The target is an ArsR family transcriptional regulator from a Candidatus Woesearchaeota archaeon: MSKISEEKITKIKEEILSVLYEKSPKALFTKNIADLVIRDITFTQKLLLELEKKNLVSQVSKNSKGQDYLARKRWKLNPKVYSTYQKLV

The starting binder is an antibody Fv: VH: EVQLVESGGGLVQPGGSLRLSCAASGFILIIYSIHWVRQAPGKGLEWVASIFPQSDDTYYADSVKGRFTISADTSKNTAYLQMNSLRAEDTAVYYCARDHLSPSGGDNVALAYWGQGTLVTVSS VL: DIQMTQSPSSLSASVGDRVTITCRASQSIGNYLAWYQQKPGKAPKLLIYSASTLQSGVPSRFSGSRSGTDFTLTISSLQPEDFATYYCQQAYRGTGPYTFGQGTKVEIK

In silico complex, binder last:
Amino acid sequence: MSKISEEKITKIKEEILSVLYEKSPKALFTKNIADLVIRDITFTQKLLLELEKKNLVSQVSKNSKGQDYLARKRWKLNPKVYSTYQKLV
Amino acid sequence: EVQLVESGGGLVQPGGSLRLSCAASGFILIIYSIHWVRQAPGKGLEWVASIFPQSDDTYYADSVKGRFTISADTSKNTAYLQMNSLRAEDTAVYYCARDHLSPSGGDNVALAYWGQGTLVTVSS
Amino acid sequence: DIQMTQSPSSLSASVGDRVTITCRASQSIGNYLAWYQQKPGKAPKLLIYSASTLQSGVPSRFSGSRSGTDFTLTISSLQPEDFATYYCQQAYRGTGPYTFGQGTKVEIK
């Protein structure tokens, strides 16, 4: 659809995962992730949803007070992915 | 550089066992899926088994169910195929391959990267 | 299980010819169809995924299309390096097994 190659999309997805690892345990808003990987927010959210479908990341729906936060999504690595990065990175 | 290197092939008698290894480099195995595909001499490609290490989901072709076990050790960035009760028809070159992390990649298992293959010969 | 019926099983063609290979899925697999090229003694190479998306580094003379459960690989102008065997594969995770078609050998005329 865009001119971005699939190889480049794969690299951006790997960058998203690395950023989530580096900022752990803090779950990041989509905008924060987009800023860190220098991509637009809509594109970043699309990639995050694809990564979630592959069981690599999860949405965090609650704010720091434990209340549901439906307006903006936060993201974290799934535990098995995090522990694997810890051992390999 | 993305690389997959198969090892562990060889000559084995019917009823025997072998364990194939697929050593991955240039990527972290947990974020992809790994697949074994075999090709008998002069024949076409046959999918054998798949593993999705992030969920530990495994899938097998009917021809190998109950005899072969696919696994992954994510701490060693390596996948394995344990082959038991080998038969002459299991004689093939065995490839390991990695999927594509594309926009439809959550449901897409198209095999973007392949190893060189390792030969398994089952002969009485 | 999903069967992938590939045709023809072989064909002869000359350099410059337009070559068409078809693959039929026994049930709907959406766009989750991949095409591979394999040369003797080599591992397969991914050409096309998602039915019509060209893998990085694959020449633009290769294209893929879908009509329902019928999928087509087209080589618009056959080159000497395109003489190989081509395979389709059902590639949707949710519908495993990830079966291949039986292959199409493209030979020099």

The site is mostly helical. One target stretch supplies E6, E7, T10, K13, E14 and L17, another runs from E50 through K53 and K54 into the loop at N55 and L56, and a third spans N78 to V89. Binder residues are marked VH or VL and numbered sequentially along each chain.

All structures and outcomes here are computed, and none has been confirmed by experiment. Each candidate is made from, and compared with, the working design, which is the best so far.

## Candidate 1: VH 32

In the model, does Y to N at VH position 32 tighten or loosen the complex?

Result: It loosens the modelled complex greatly. VH Y32 in CDR-H1 hydrogen-bonds to target E14, whereas the variant cannot be placed reliably on the target. Asparagine also donates hydrogen bonds, but probably lacks the reach.

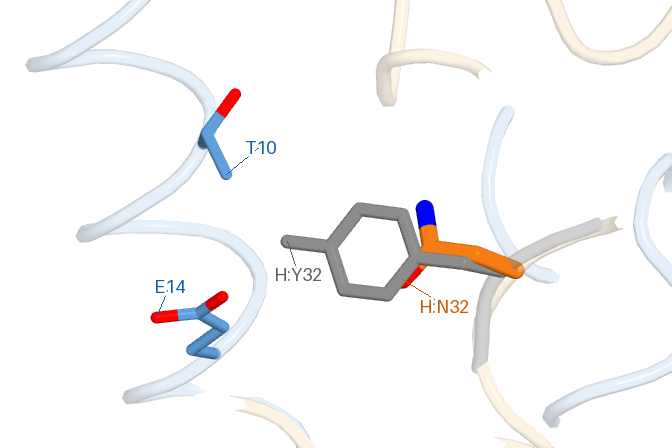
Y to N at VH position 32 beside target T10 and E14, with the old side chain gray, the new one orange and target residues blue. Throughout, dashed lines are the polar contacts of just the one model drawn; a bond that most other predictions lack is treated as absent in the text.

## Candidate 2: VH 55

Might S to A at VH position 55 be expected to bind more poorly?

Result: Yes, poorer binding is expected. VH S55 in CDR-H2 only grazes target N55, yet with alanine the binding arrangement becomes uncertain. The lost hydroxyl may matter, though so faint a contact explains little.

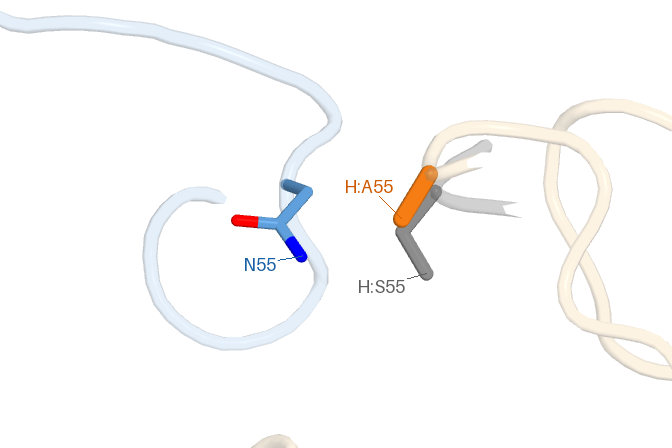
S to A at VH position 55, with target N55.

## Candidate 3: VH 30 and 99

Assume I to R at VH position 30 and D to E at VH position 99 are introduced together. Is binding predicted to drop?

Result: Yes, it is predicted to drop sharply. VH I30 rests against target K80, V81 and T84, and VH D99 forms a salt bridge with target K54. No dependable structure emerges for the variant. Arginine brings positive charge near a lysine and glutamate lengthens the bridging side chain, but their effects cannot be separated.

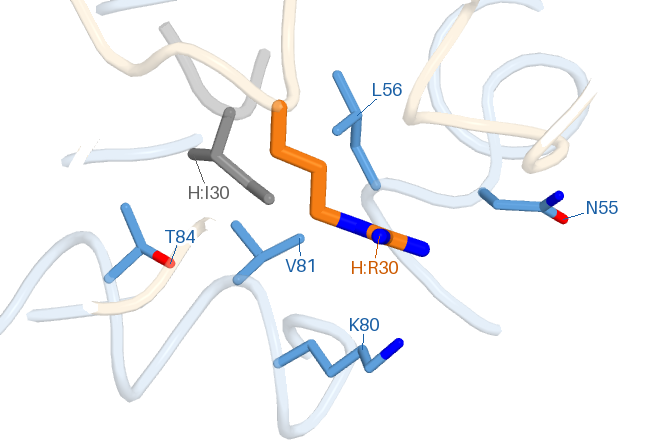
I to R at VH position 30, with target N55, L56, K80, V81 and T84.

## Candidate 4: VH 32 and 107

Does combining Y to T at VH position 32 with D to P at VH position 107 weaken or strengthen the association?

Result: It weakens the predicted association severely. The tyrosine's bond to target E14 and the aspartate's light touch on target K53 give way to an uncertain pose. A short residue at VH 32 echoes candidate 1, although proline could also distort CDR-H3.

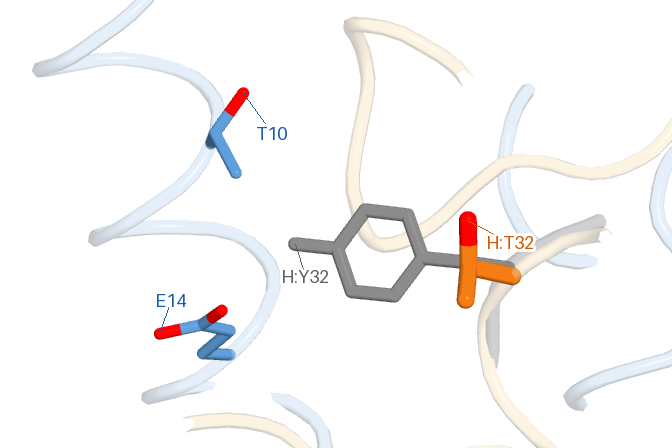
Y to T at VH position 32, with target T10 and E14.

## Candidate 5: VH 54

For binding, is Q to K at VH position 54 an upgrade or a downgrade?

Result: A large predicted downgrade. VH Q54 lies against target N55 and L56, while the lysine variant has no trustworthy placement. Positive charge is plausibly unwelcome beside a leucine, with target K54 and K80 nearby.

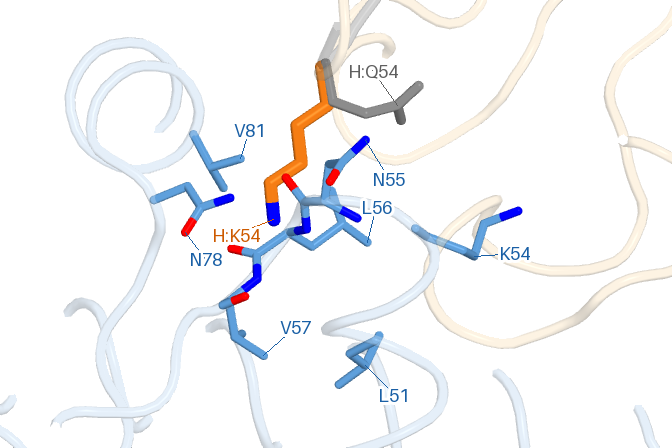
Q to K at VH position 54, laid onto the earlier design's pose, with target L51, K54, N55, L56, V57, N78 and V81.

## Candidate 6: VH 99

Where does D to N at VH position 99 land relative to the working design?

Result: Far below it in predicted binding. Asparagine keeps the size of VH D99 but removes the charge that pairs with target K54, and the model no longer settles on a complex. The salt bridge appears important at this stage.

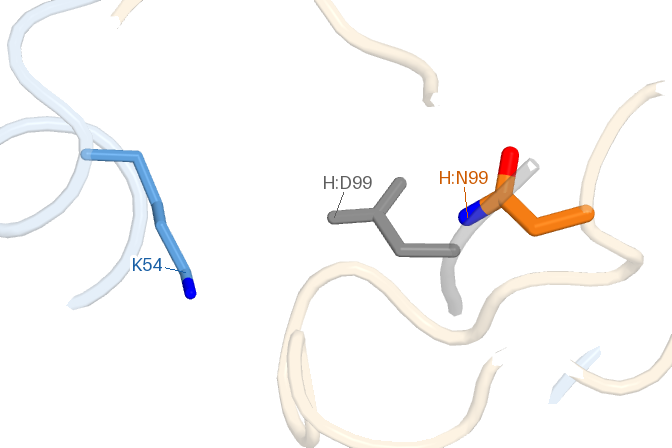
D to N at VH position 99, with target K54.

## Candidate 7: VH 107

Does D to T at VH position 107 tighten or loosen the modelled complex?

Result: It loosens the modelled complex. VH D107 brushes target K53, and threonine makes no lasting contact. An acid may help near target K53 and K54 even without close pairing.

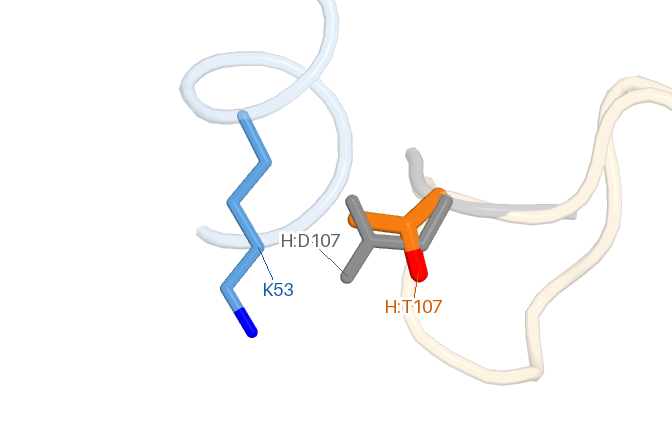
D to T at VH position 107, with target K53.

## Candidate 8: VH 30

Might I to N at VH position 30 be expected to bind more poorly?

Result: Yes, much poorer binding is expected. Isoleucine covers target K80, V81 and T84, whereas asparagine leaves the pose unresolved. Since the two are similar in size, this lone substitution suggests that the patch needs a nonpolar partner.

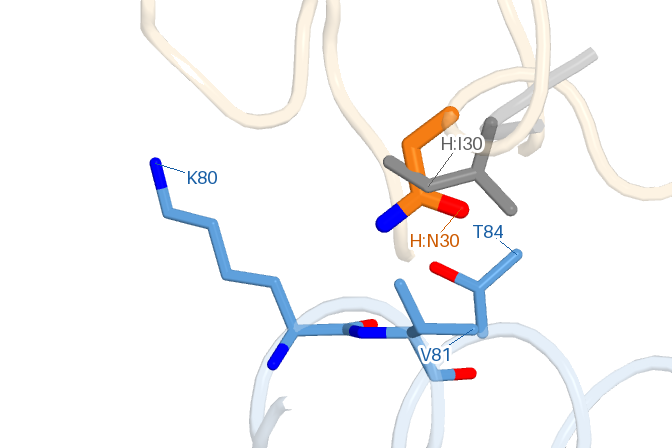
I to N at VH position 30, with target K80, V81 and T84.

## Candidate 9: VH 54

Assume Q to V at VH position 54 is introduced. Is binding predicted to drop?

Result: No, it is predicted to rise. Glutamine touches target N55 and L56, and valine here touches just L56. A compact nonpolar group probably suits that leucine better than an amide or the charged lysine of candidate 5. VH V54 joins the working design.

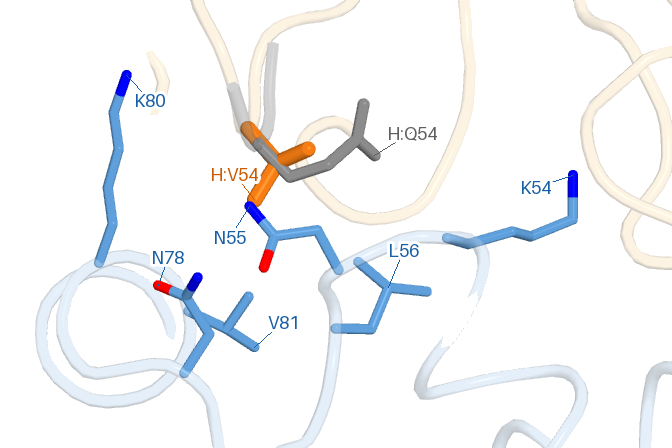
Q to V at VH position 54, with target K54, N55, L56, N78, K80 and V81.

## Candidate 10: VL 55

Does Q to Y at VL position 55 weaken or strengthen the association?

Result: It strengthens the predicted association. Tyrosine keeps this CDR-L2 position's hydrogen bond to target E7 and adds packing against target E6, likely helped by its broad ring. Next door, VL S56 trades contact with target E7 for a hydrogen bond to target E6. VL Y55 is carried forward.

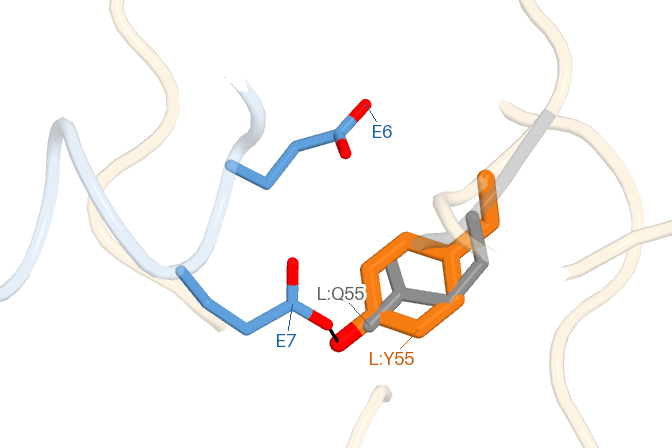
Q to Y at VL position 55, with target E6 and E7.

## Candidate 11: VH 33 and 52

Is S to Y at VH position 33, together with F to Y at VH position 52, an upgrade or a downgrade?

Result: A predicted upgrade. Neither old residue holds a steady target contact, nor does VH Y33. VH Y52, however, lies against target K54 and hydrogen-bonds to its backbone, which phenylalanine's side chain cannot do. That may explain the gain, though neither substitution is tested alone.

Elsewhere, VL R93 comes near the like-charged target K54. VH I30 loses target V81, VH S102 its backbone bond to target K13, and VL Y55 its packing on target E6. Both tyrosines are kept.

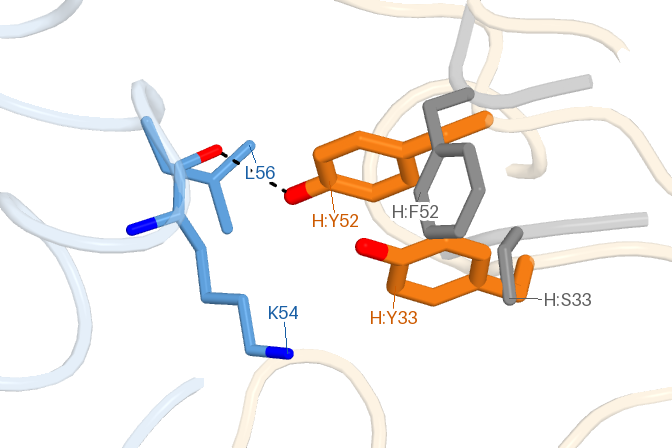
F to Y at VH position 52 and S to Y at VH position 33, with target K54 and L56.

## Candidate 12: VH 31 and 102

Where does I to L at VH position 31, with S to I at VH position 102, land relative to the working design?

Result: Above it in predicted binding. VH L31 retains target L17 but here loses L56. Where serine only skims target T10, VH I102 packs against T10 and K13 and makes a backbone hydrogen bond to T10, plausibly covering more nonpolar surface.

VH D107 also gains a salt bridge to target K54, VH P103 settles against that lysine, and VL R93 leaves it. VH I30 regains target V81, while VH I28 loses target L88. The credit cannot be divided, and both substitutions go forward.

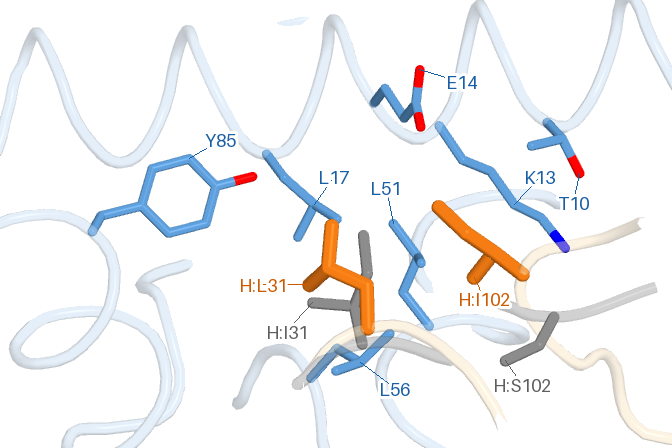
S to I at VH position 102 and I to L at VH position 31, with target T10, K13, E14, L17, L51, L56 and Y85.

## Candidate 13: VH 30 and 31

Do I to Y at VH position 30 and L to V at VH position 31 together tighten or loosen the modelled complex?

Result: They loosen the modelled complex greatly. VH I30 sits on target K80, V81 and T84, and VH L31 on target L17, but the variant yields no reliable pose. Tyrosine may be too bulky, valine too short, or both.

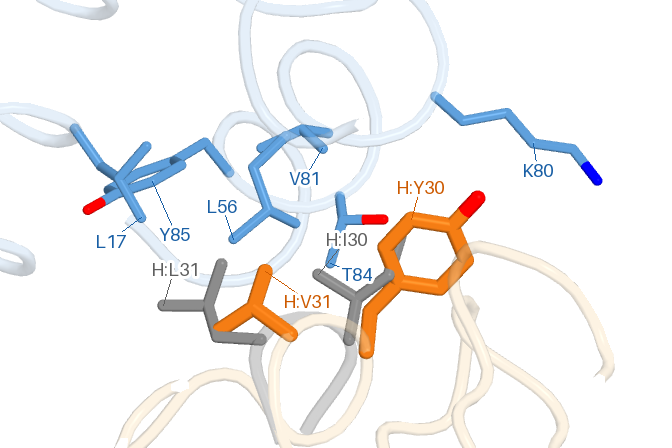
I to Y at VH position 30 and L to V at VH position 31, with target L17, L56, K80, V81, T84 and Y85.

## Candidate 14: VH 101

Might L to A at VH position 101 be expected to bind more poorly?

Result: No, it is expected to bind better. By now VH L101 packs only against target E6, and alanine does the same, so the contacts do not explain the gain. Less bulk may simply let CDR-H3 sit more comfortably. VH A101 is adopted.

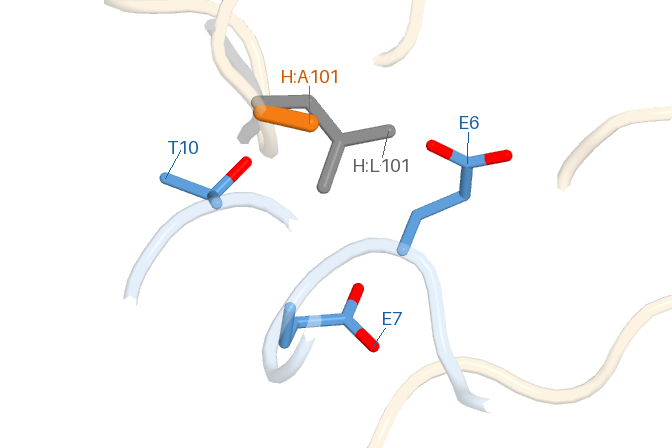
L to A at VH position 101, with target E6, E7 and T10.

## Candidate 15: VH 102

Assume I to D at VH position 102 is introduced. Is binding predicted to drop?

Result: Yes, a steep drop is predicted. Aspartate preserves the backbone bond to target T10 and the packing on T10 and K13. It even adds a salt bridge to target K13, which also gains a hydrogen bond from VH S104. But it sits near the like-charged target E6, and repulsion plus the cost of shedding water probably outweighs these additions.

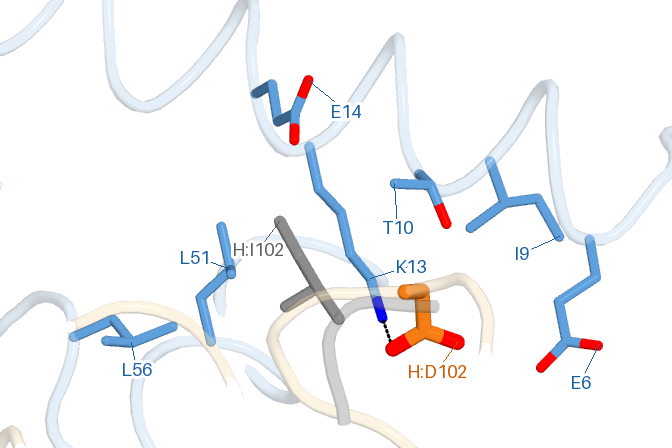
I to D at VH position 102, with target E6, I9, T10, K13, E14, L51 and L56.

## Candidate 16: VH 30 and 105

Does I to E at VH position 30, with G to V at VH position 105, weaken or strengthen the association?

Result: It weakens the predicted association severely. VH I30 packs on target K80, V81 and T84, and VH G105 lightly meets target K53, while the variant's placement is uncertain. Glutamate could in principle pair with target K80, but it sacrifices nonpolar surface, and valine may restrict the loop. Either could be responsible.

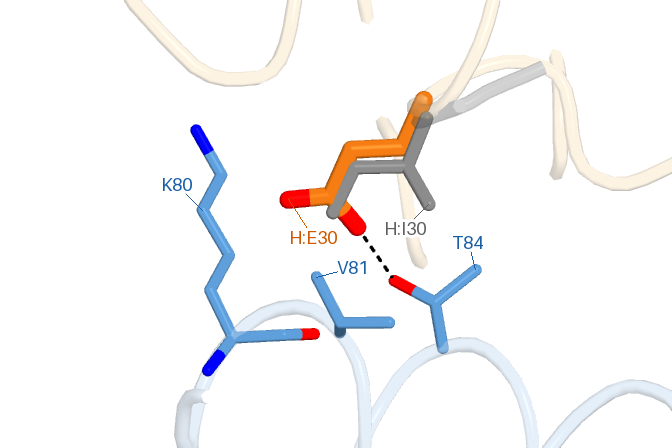
I to E at VH position 30, with target K80, V81 and T84.

## Candidate 17: VH 101

Is A to T at VH position 101 an upgrade or a downgrade?

Result: Neither, as the prediction is a sideways move. Threonine keeps the contact with target E6 and adds target T10 without evident benefit. The position seems to accept either small residue, and alanine stays.

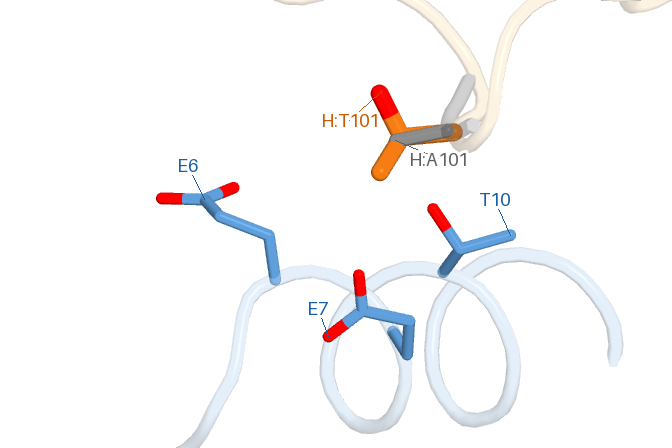
A to T at VH position 101, with target E6, E7 and T10.

## What this target wants

The best design overall is candidate 14: VH: EVQLVESGGGLVQPGGSLRLSCAASGFILILYYIHWVRQAPGKGLEWVASIYPVSDDTYYADSVKGRFTISADTSKNTAYLQMNSLRAEDTAVYYCARDHAIPSGGDNVALAYWGQGTLVTVSS VL: DIQMTQSPSSLSASVGDRVTITCRASQSIGNYLAWYQQKPGKAPKLLIYSASTLYSGVPSRFSGSRSGTDFTLTISSLQPEDFATYYCQQAYRGTGPYTFGQGTKVEIK

It carries VH L31, Y33, Y52, V54, A101 and I102, plus VL Y55. Its interface is confidently modelled, and its predicted binding is far better than that of the starting design.

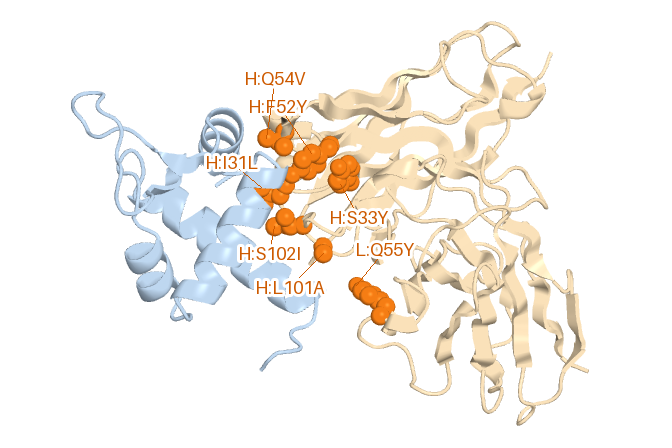
The whole final complex, with the target pale blue, the binder pale orange and side chains that differ from the start as orange spheres.

The predictions favor aliphatic side chains on the target's nonpolar surfaces: VH I30 on K80, V81 and T84, VH L31 and V54 around L56, and VH I102 on T10 and K13. They favor tyrosines where a ring can pack or a hydroxyl can bond, with VH Y32 at target E14, VH Y52 at target K54 and VL Y55 at target E7. The support for VH L31 and Y52 comes only from paired substitutions.

Near target K54, acids are preferred. VH D99 provides the starting salt bridge and VH D107 the final one, and both are worth keeping. So is VH S55, which finally hydrogen-bonds to target N55, while VH 101 does best with a small residue.

The predictions argue against shortening VH Y32, making VH 30 polar, removing either acid, or placing lysine at VH 54 or aspartate at VH 102. On this mixed-charge surface, a new salt bridge is no assurance of better predicted binding when a like charge lies close by.